A leucine on a strand near the target's C-terminus sits at the centre of this site, alongside a tryptophan and an N-terminal helix carrying both acidic and basic side chains. The target is a nucleotidyltransferase domain-containing protein from Candidatus Rokubacteria bacterium, and the binder is a nanobody. All structures and binding effects described here are computed, and none has been measured.

Target sequence: MSLSAPATTRARALERVREIIFQVLDDRDVRVYLFGSSVTGRVRRSSDIDVAIDPLHVHTFPSALLAELRERLEESEVPYDVDIVDLSVASPEIRARIEREGLLWRG

Starting nanobody: EVKLVESGGGLVQPGGSLRLSCAASGSTFVIYNMGWYRQTPGKQRDLVADISVGGITNYGDSVKGRFTISRDNTKNTVYLQMNSLKPEDTAVYYCYGYTEQLQRYWGQGTQVTVSS

In silico complex, binder last:
């Protein structure tokens, strides 16, 4: 590993969440963003991690896959609440703000 | 207040190489993600490459296999090695950082021009 600087608990949590999401999504053609809860108008808590998923080539994201993702994240040792937003059913305003302000993790 | 200092842009012939670097200073938070976007006139800013503090990389499709991103966490510095450059790589390249507190910072941009 070329990385030697210490990472905070939050930075390690972000890495772990990213790893779990990529494992569940595997090679599916899905775009993934990390974003701040202020985008959705929810009260921000420093312990929250918000992730948006965009199924680029299908009309809806499979509900069983979303349930698996949420279960894996809930069972993980990550000490933060992780919320998953399905962009296929999000308002155009929310989608646009996440696309503008979020951090693209893949896609 | 986070400051990003970019270097390494310029003019290069097709097939040539260029190395960009970007150093971050002034952050009280870990800079989770660092990397580069690029923009050509009349187009939106596109991901070139970025890298997390833990070494997870993401590359734009058009640069995979030609560009390599790396990071030195002790210096808060990110590097972009650009090989096999093409005229289509001509753009303004913007360094960015994204802190663990979800704050995004941009550099001023540097011009890369690939021209015979």
């Amino acid at each position: 590993m070329s990385l030697s600087a210490p990472a905070t608990t939050r930075a390690r949590a972000l890495e772990r969440v990213r790893e779990i999401i990529f494992q569940v999504l595997d090679d599916r053609d899905v775009r993934v963003y990390l974003f701040g809860s202020s985008v959705t108008g929810r009260v921000r808590r420093s312990s929250d991690i918000d992730v948006a998923i965009d199924p680029l080539h299908v009309h809806t994201f499979p509900s069983a896959l979303l349930a698996e993702l949420r279960e894996r994240l809930e069972e993980s040792e990550v000490p933060y609440d992780v919320d998953i937003v399905d962009l296929s059913v999000a308002s155009p305003e929310i989608r646009a703000r996440i696309e503008r302000e979020g951090l693209l993790w893949r896609g | 207040e986070v400051k990003l200092v970019e270097s390494g842009g310029g003019l290069v012939q097709p097939g040539g190489s260029l190395r960009l670097s970007c150093a971050a200073s002034g952050s009280t938070f870990v800079i989770y993600n660092m990397g580069w976007y690029r923009q050509t006139p009349g187009k939106q800013r596109d991901l070139v490459a970025d890298i997390s503090v833990g070494g997870i990389t993401n590359y734009g499709d058009s640069v995979k296999g030609r560009f390599t991103i790396s990071r030195d966490n002790t210096k808060n510095t990110v590097y972009l090695q650009m090989n096999s450059l093409k005229p289509e790589d001509t753009a303004v390249y913007y360094c960015y950082g994204y802190t663990e507190q979800l704050q995004r910072y941009w550099g001023q941009g540097t011009q890369v021009t690939v021209s015979s």

Residues are numbered sequentially along each chain, without an antibody numbering scheme. The central leucine, target L103, is initially contacted by binder Y32, N33, Y96 and Y98. Each mutant is made from and compared with the baseline, the best design up to that point.

Y32D is expected to weaken binding greatly. In CDR1, the tyrosine lies against target L14, E15, L103 and W105 and hydrogen-bonds to E15. The mutant yields no reliable pose. Aspartate probably fails to cover this largely hydrophobic patch and brings a negative charge near E15.

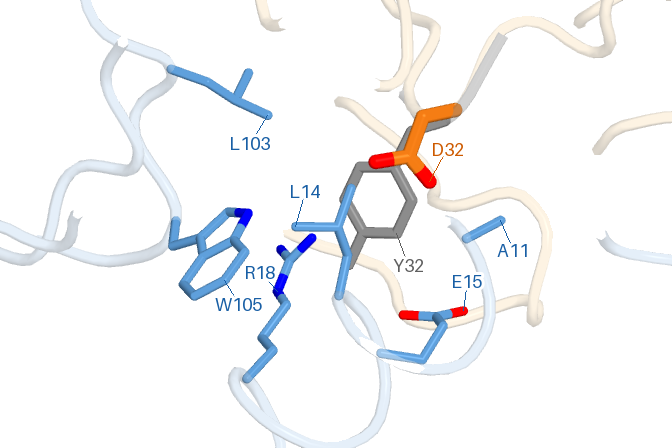
Y32D, placed on the baseline pose, with the old side chain gray, the new one orange and target residues including E15, L103 and W105 blue. The close-ups each come from a single predicted structure, whose polar contacts are dashed; the description keeps to bonds found in a majority of the models.

S52H leaves the nanobody a much weaker predicted binder. The CDR2 serine hydrogen-bonds to target E15, whereas the histidine mutant cannot be placed with confidence. The ring may be too bulky for the space beside the helix.

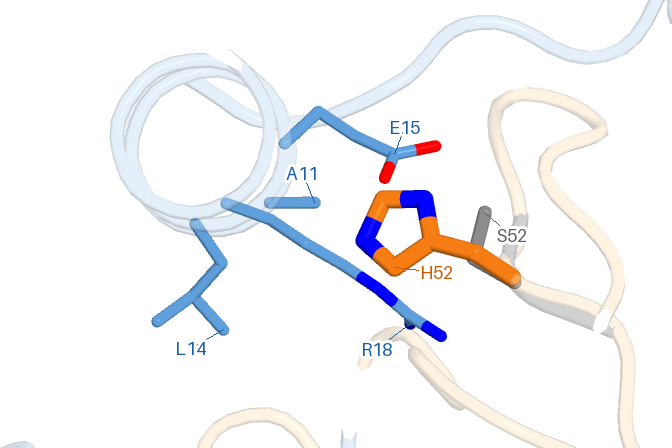
S52H, placed on the baseline pose, near target E15 and R18.

Y32F appears detrimental to predicted binding. Phenylalanine keeps the packing against target L14, E15, L103 and W105 but loses the hydrogen bond to E15. New contacts from binder Y98 to target L34, and from binder R104 to the target R100 backbone, do not compensate. The hydroxyl thus seems to contribute alongside the ring.

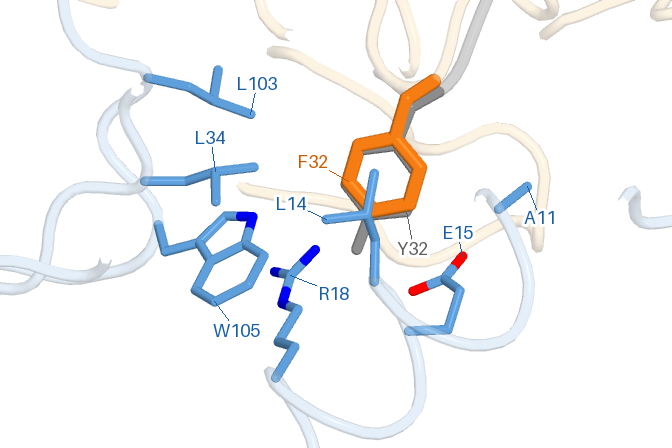
Y32F with target L14, E15, L103 and W105.

Following T28S/Y98F, the target is predicted to be bound better than by the baseline. Neither threonine nor serine at CDR1 position 28 makes a persistent contact. In CDR3, F98 retains the tyrosine's contact with target L103 and adds L34. Binder L102 gains target L14, while binder V30 loses target A11. A less polar ring plausibly suits these leucines, although the two changes are not tested separately. Both enter the baseline.

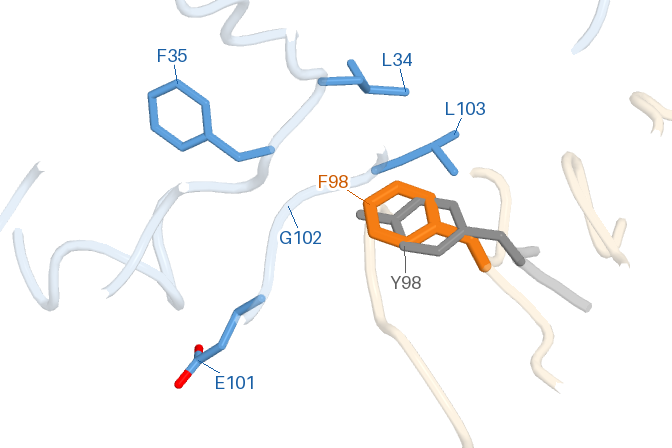
Y98F with target L34, G102 and L103.

L102V likely weakens binding in the model. The CDR3 leucine reaches target L14, L34, F35 and G36, but valine retains only F35 and G36. Binder F98 also loses target L34, while binder V30 and I56 gain helix contacts. The shorter side chain apparently underfills the hydrophobic space between helix and strand.

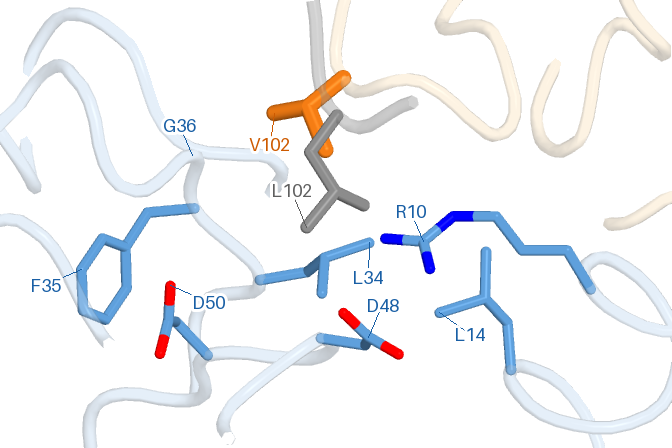
L102V with target L14, L34, F35 and G36.

D50F is expected to weaken binding severely. The CDR2 aspartate only grazes target L103 and L104, and no dependable pose emerges with phenylalanine. The contacts do not explain so large a loss, though the ring could crowd neighbouring binder residues.

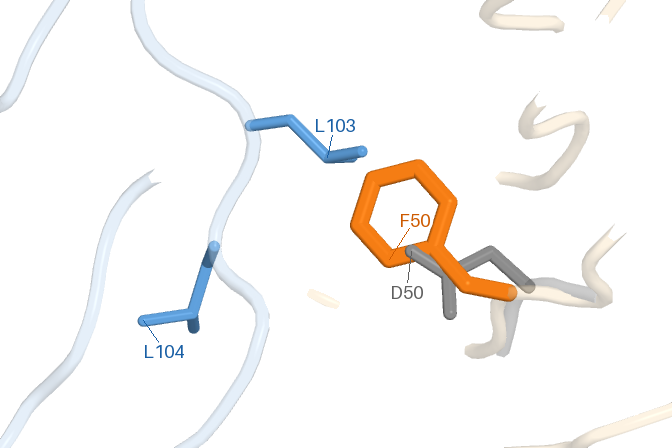
D50F, placed on the baseline pose, near target L103 and L104.

I56V leaves the nanobody about as good a binder by prediction. Both residues at this CDR2 position rest against target R18, so the extra carbon of isoleucine seems dispensable. The baseline keeps I56.

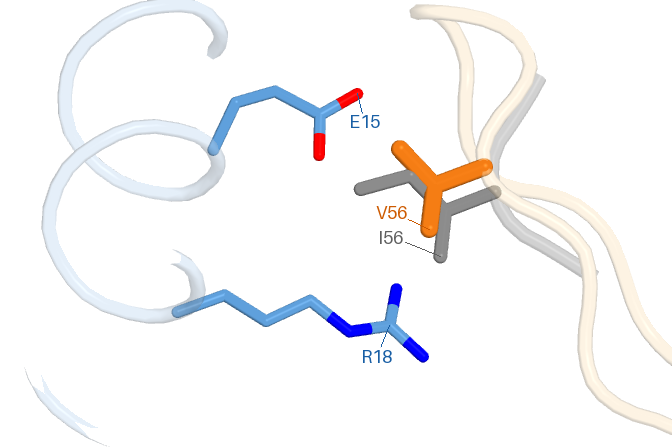
I56V with target E15 and R18.

N58D/R104T appears strongly detrimental to computed binding. In CDR2, N58 skims target L104 and W105, and aspartate skims only W105. In CDR3, the hydrogen bond from R104 to the target G102 backbone gives way to one from threonine to the target E101 backbone. Binder V30 also loses target T8. The added negative charge, the loss of a long basic side chain, or both could be responsible.

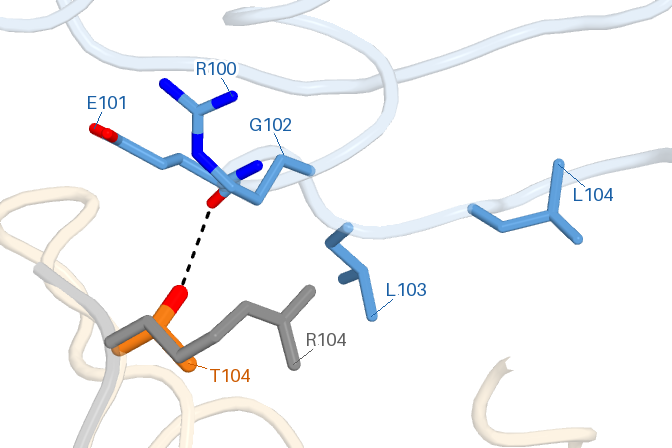
R104T with target R100, E101 and G102.

Following S52R, the target is predicted to be bound far worse than by the baseline. Arginine replaces the serine's hydrogen bond to target E15 with a salt bridge, but also presses against the like-charged target R18. Binder G54 loses its backbone hydrogen bond to E15 and binder I56 loses R18, despite contacts gained elsewhere. Together with S52H, this suggests little room for a large side chain, with repulsion a possible further cost.

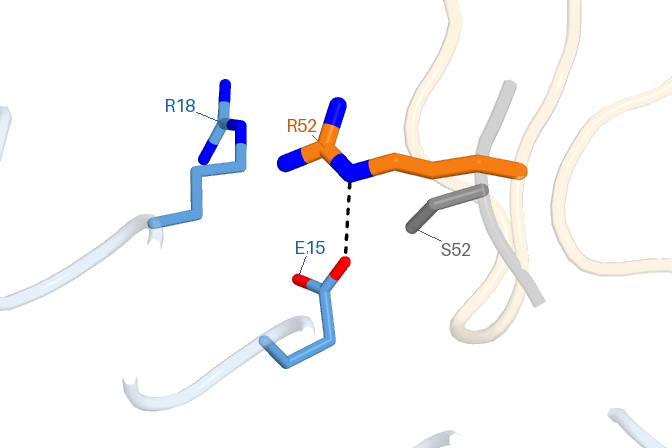
S52R with target E15 and R18.

G54F likely strengthens binding in the model. The CDR2 glycine offers only a backbone hydrogen bond to target E15, whereas phenylalanine lies across target A7, A11, R12 and E15. Covering the alanines and the aliphatic parts of the charged side chains seems to outweigh the loss of that bond, of binder S52's bond to E15 and of binder Y32's packing on E15. F54 joins the baseline.

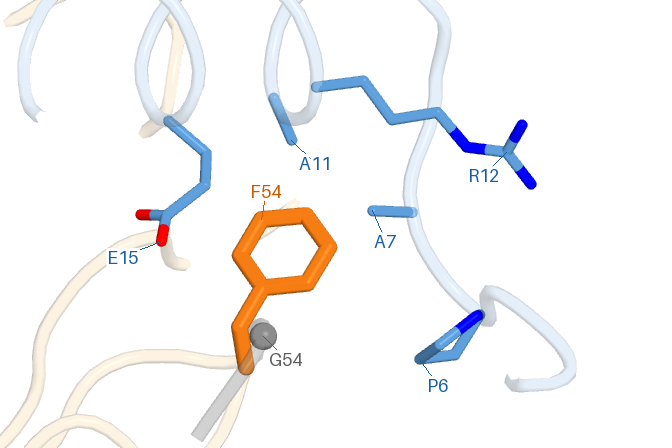
G54F with target A7, A11, R12 and E15.

R104K is expected to improve binding. Lysine preserves the arginine's hydrogen bond to the target G102 backbone and adds one to the target R100 backbone. Its compact charged tip may fit better among the carbonyls at the end of this helix. The change is carried forward.

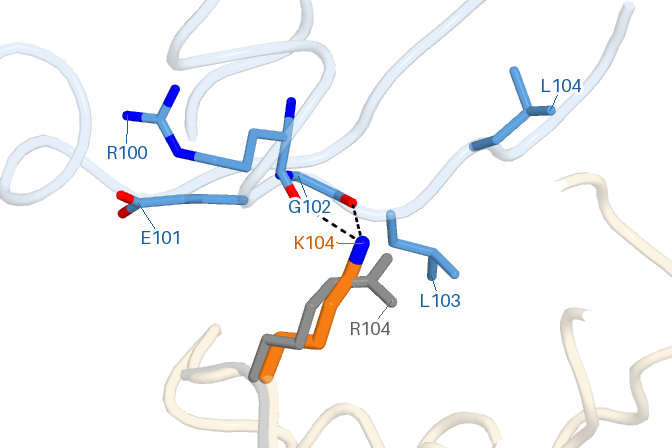
R104K with target R100, E101 and G102.

F98E leaves the nanobody a far weaker predicted binder. The ring is now in contact with target L34, G102 and L103, and the glutamate mutant has no trustworthy pose. Burying a carboxylate against this nonpolar surface is probably costly.

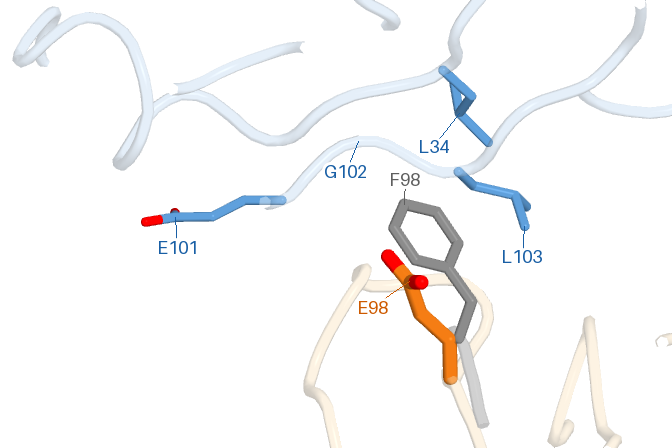
F98E, placed on the baseline pose, near target L34, G102 and L103.

F98I appears highly detrimental to modelled binding. Isoleucine keeps target L103 but loses L34 and G102, and binder K104 loses its bond to the target R100 backbone. Hydrophobicity alone seems insufficient here without the reach and flat face of a ring.

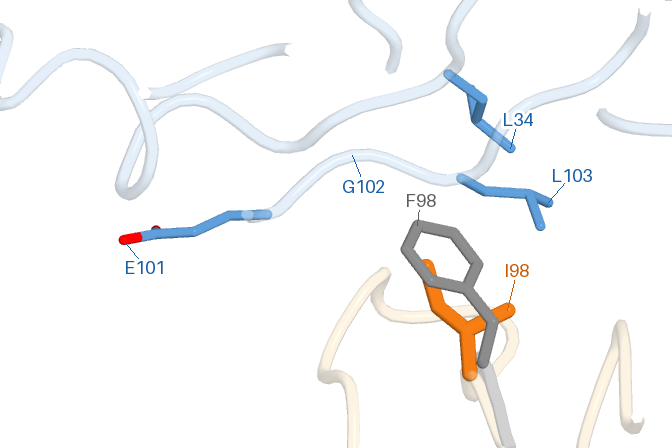
F98I with target L34, G102 and L103.

Following V30L/N58L, the target is predicted to be bound about as well as by the baseline. In CDR1, L30 adds target A11 to the valine's contact with T8, and L58 settles onto target L104, which asparagine merely brushes. Binder Y32 gains packing on target A11 and a hydrogen bond to the E15 backbone. These extra contacts bring no evident net benefit, and neither change is retained.

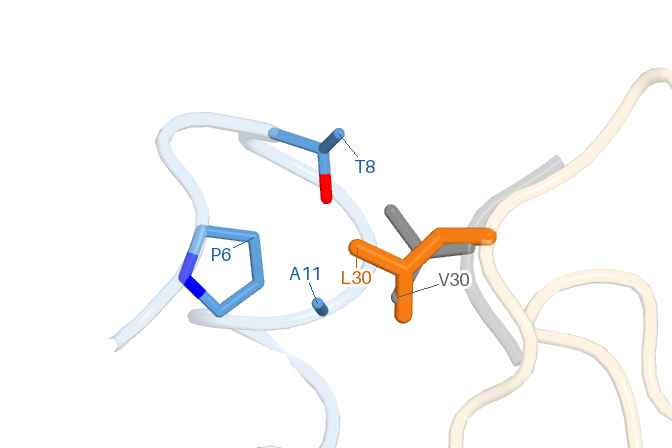
V30L with target P6, T8 and A11.

N33K/G55R likely weakens binding in the model. Lysine at CDR1 position 33 touches target L103, as asparagine does. In CDR2, G55 has a marginal contact with target L3, and arginine makes no lasting one. Binder Y32 gains a hydrogen bond to target W105. These contacts do not account for the decline, which cannot be assigned to either change.

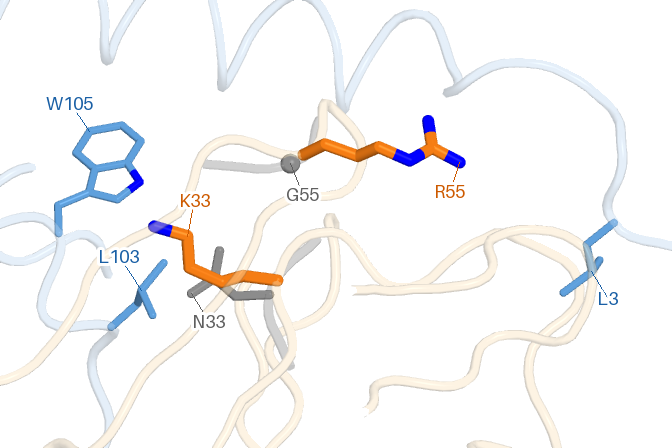
N33K/G55R with target L3, L103 and W105.

Y96K is expected to weaken binding sharply. The CDR3 tyrosine packs against target L103, and the lysine mutant finds no convincing pose. A flexible, charged side chain is presumably a poor substitute for a ring over this leucine.

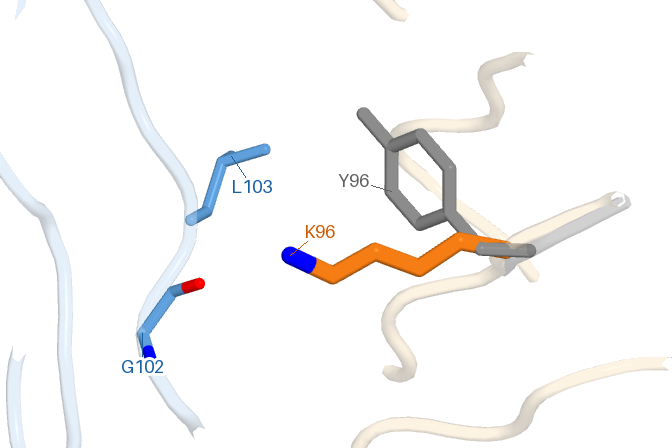
Y96K, placed on the baseline pose, near target G102 and L103.

The best design overall carries T28S/G54F/Y98F/R104K. It has a confidently modelled interface and is predicted to bind far better than the starting nanobody.

Final nanobody: EVKLVESGGGLVQPGGSLRLSCAASGSSFVIYNMGWYRQTPGKQRDLVADISVFGITNYGDSVKGRFTISRDNTKNTVYLQMNSLKPEDTAVYYCYGFTEQLQKYWGQGTQVTVSS

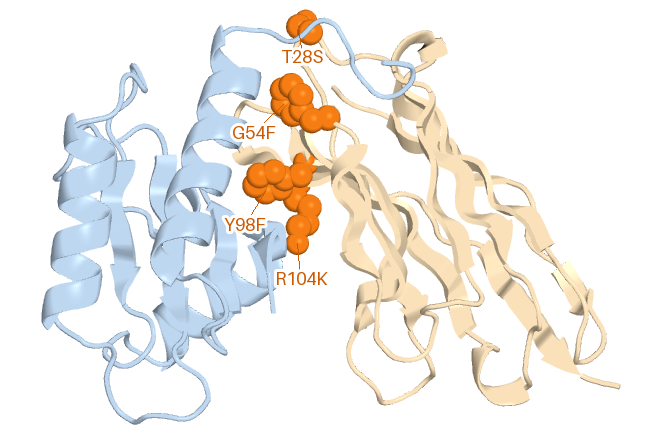
The final complex, with the target pale blue, the binder pale orange and side chains that differ from the start as orange spheres.

For this target, the predictions favor an aromatic cluster around target L103: tyrosine at binder 32, where the hydroxyl reaches target E15, tyrosine at 96, and phenylalanine at 98, extending to target L34. Binder 102 is better served by leucine than valine in spanning target L14 and L34. Phenylalanine at binder 54 covers the N-terminal helix, and lysine at binder 104 meets the backbone of target R100 and G102. Binder E100 hydrogen-bonds to target T8, R10 and A11, although alternatives to it are untested. Binder 56 accepts either isoleucine or valine, and leucines at 30 and 58 are tolerated together.

The predictions disfavor charged side chains in place of the rings at binder 32, 96 and 98, smaller branched residues at 98 and 102, and bulky residues at 50 and 52. They also disfavor N58D/R104T and N33K/G55R as pairs.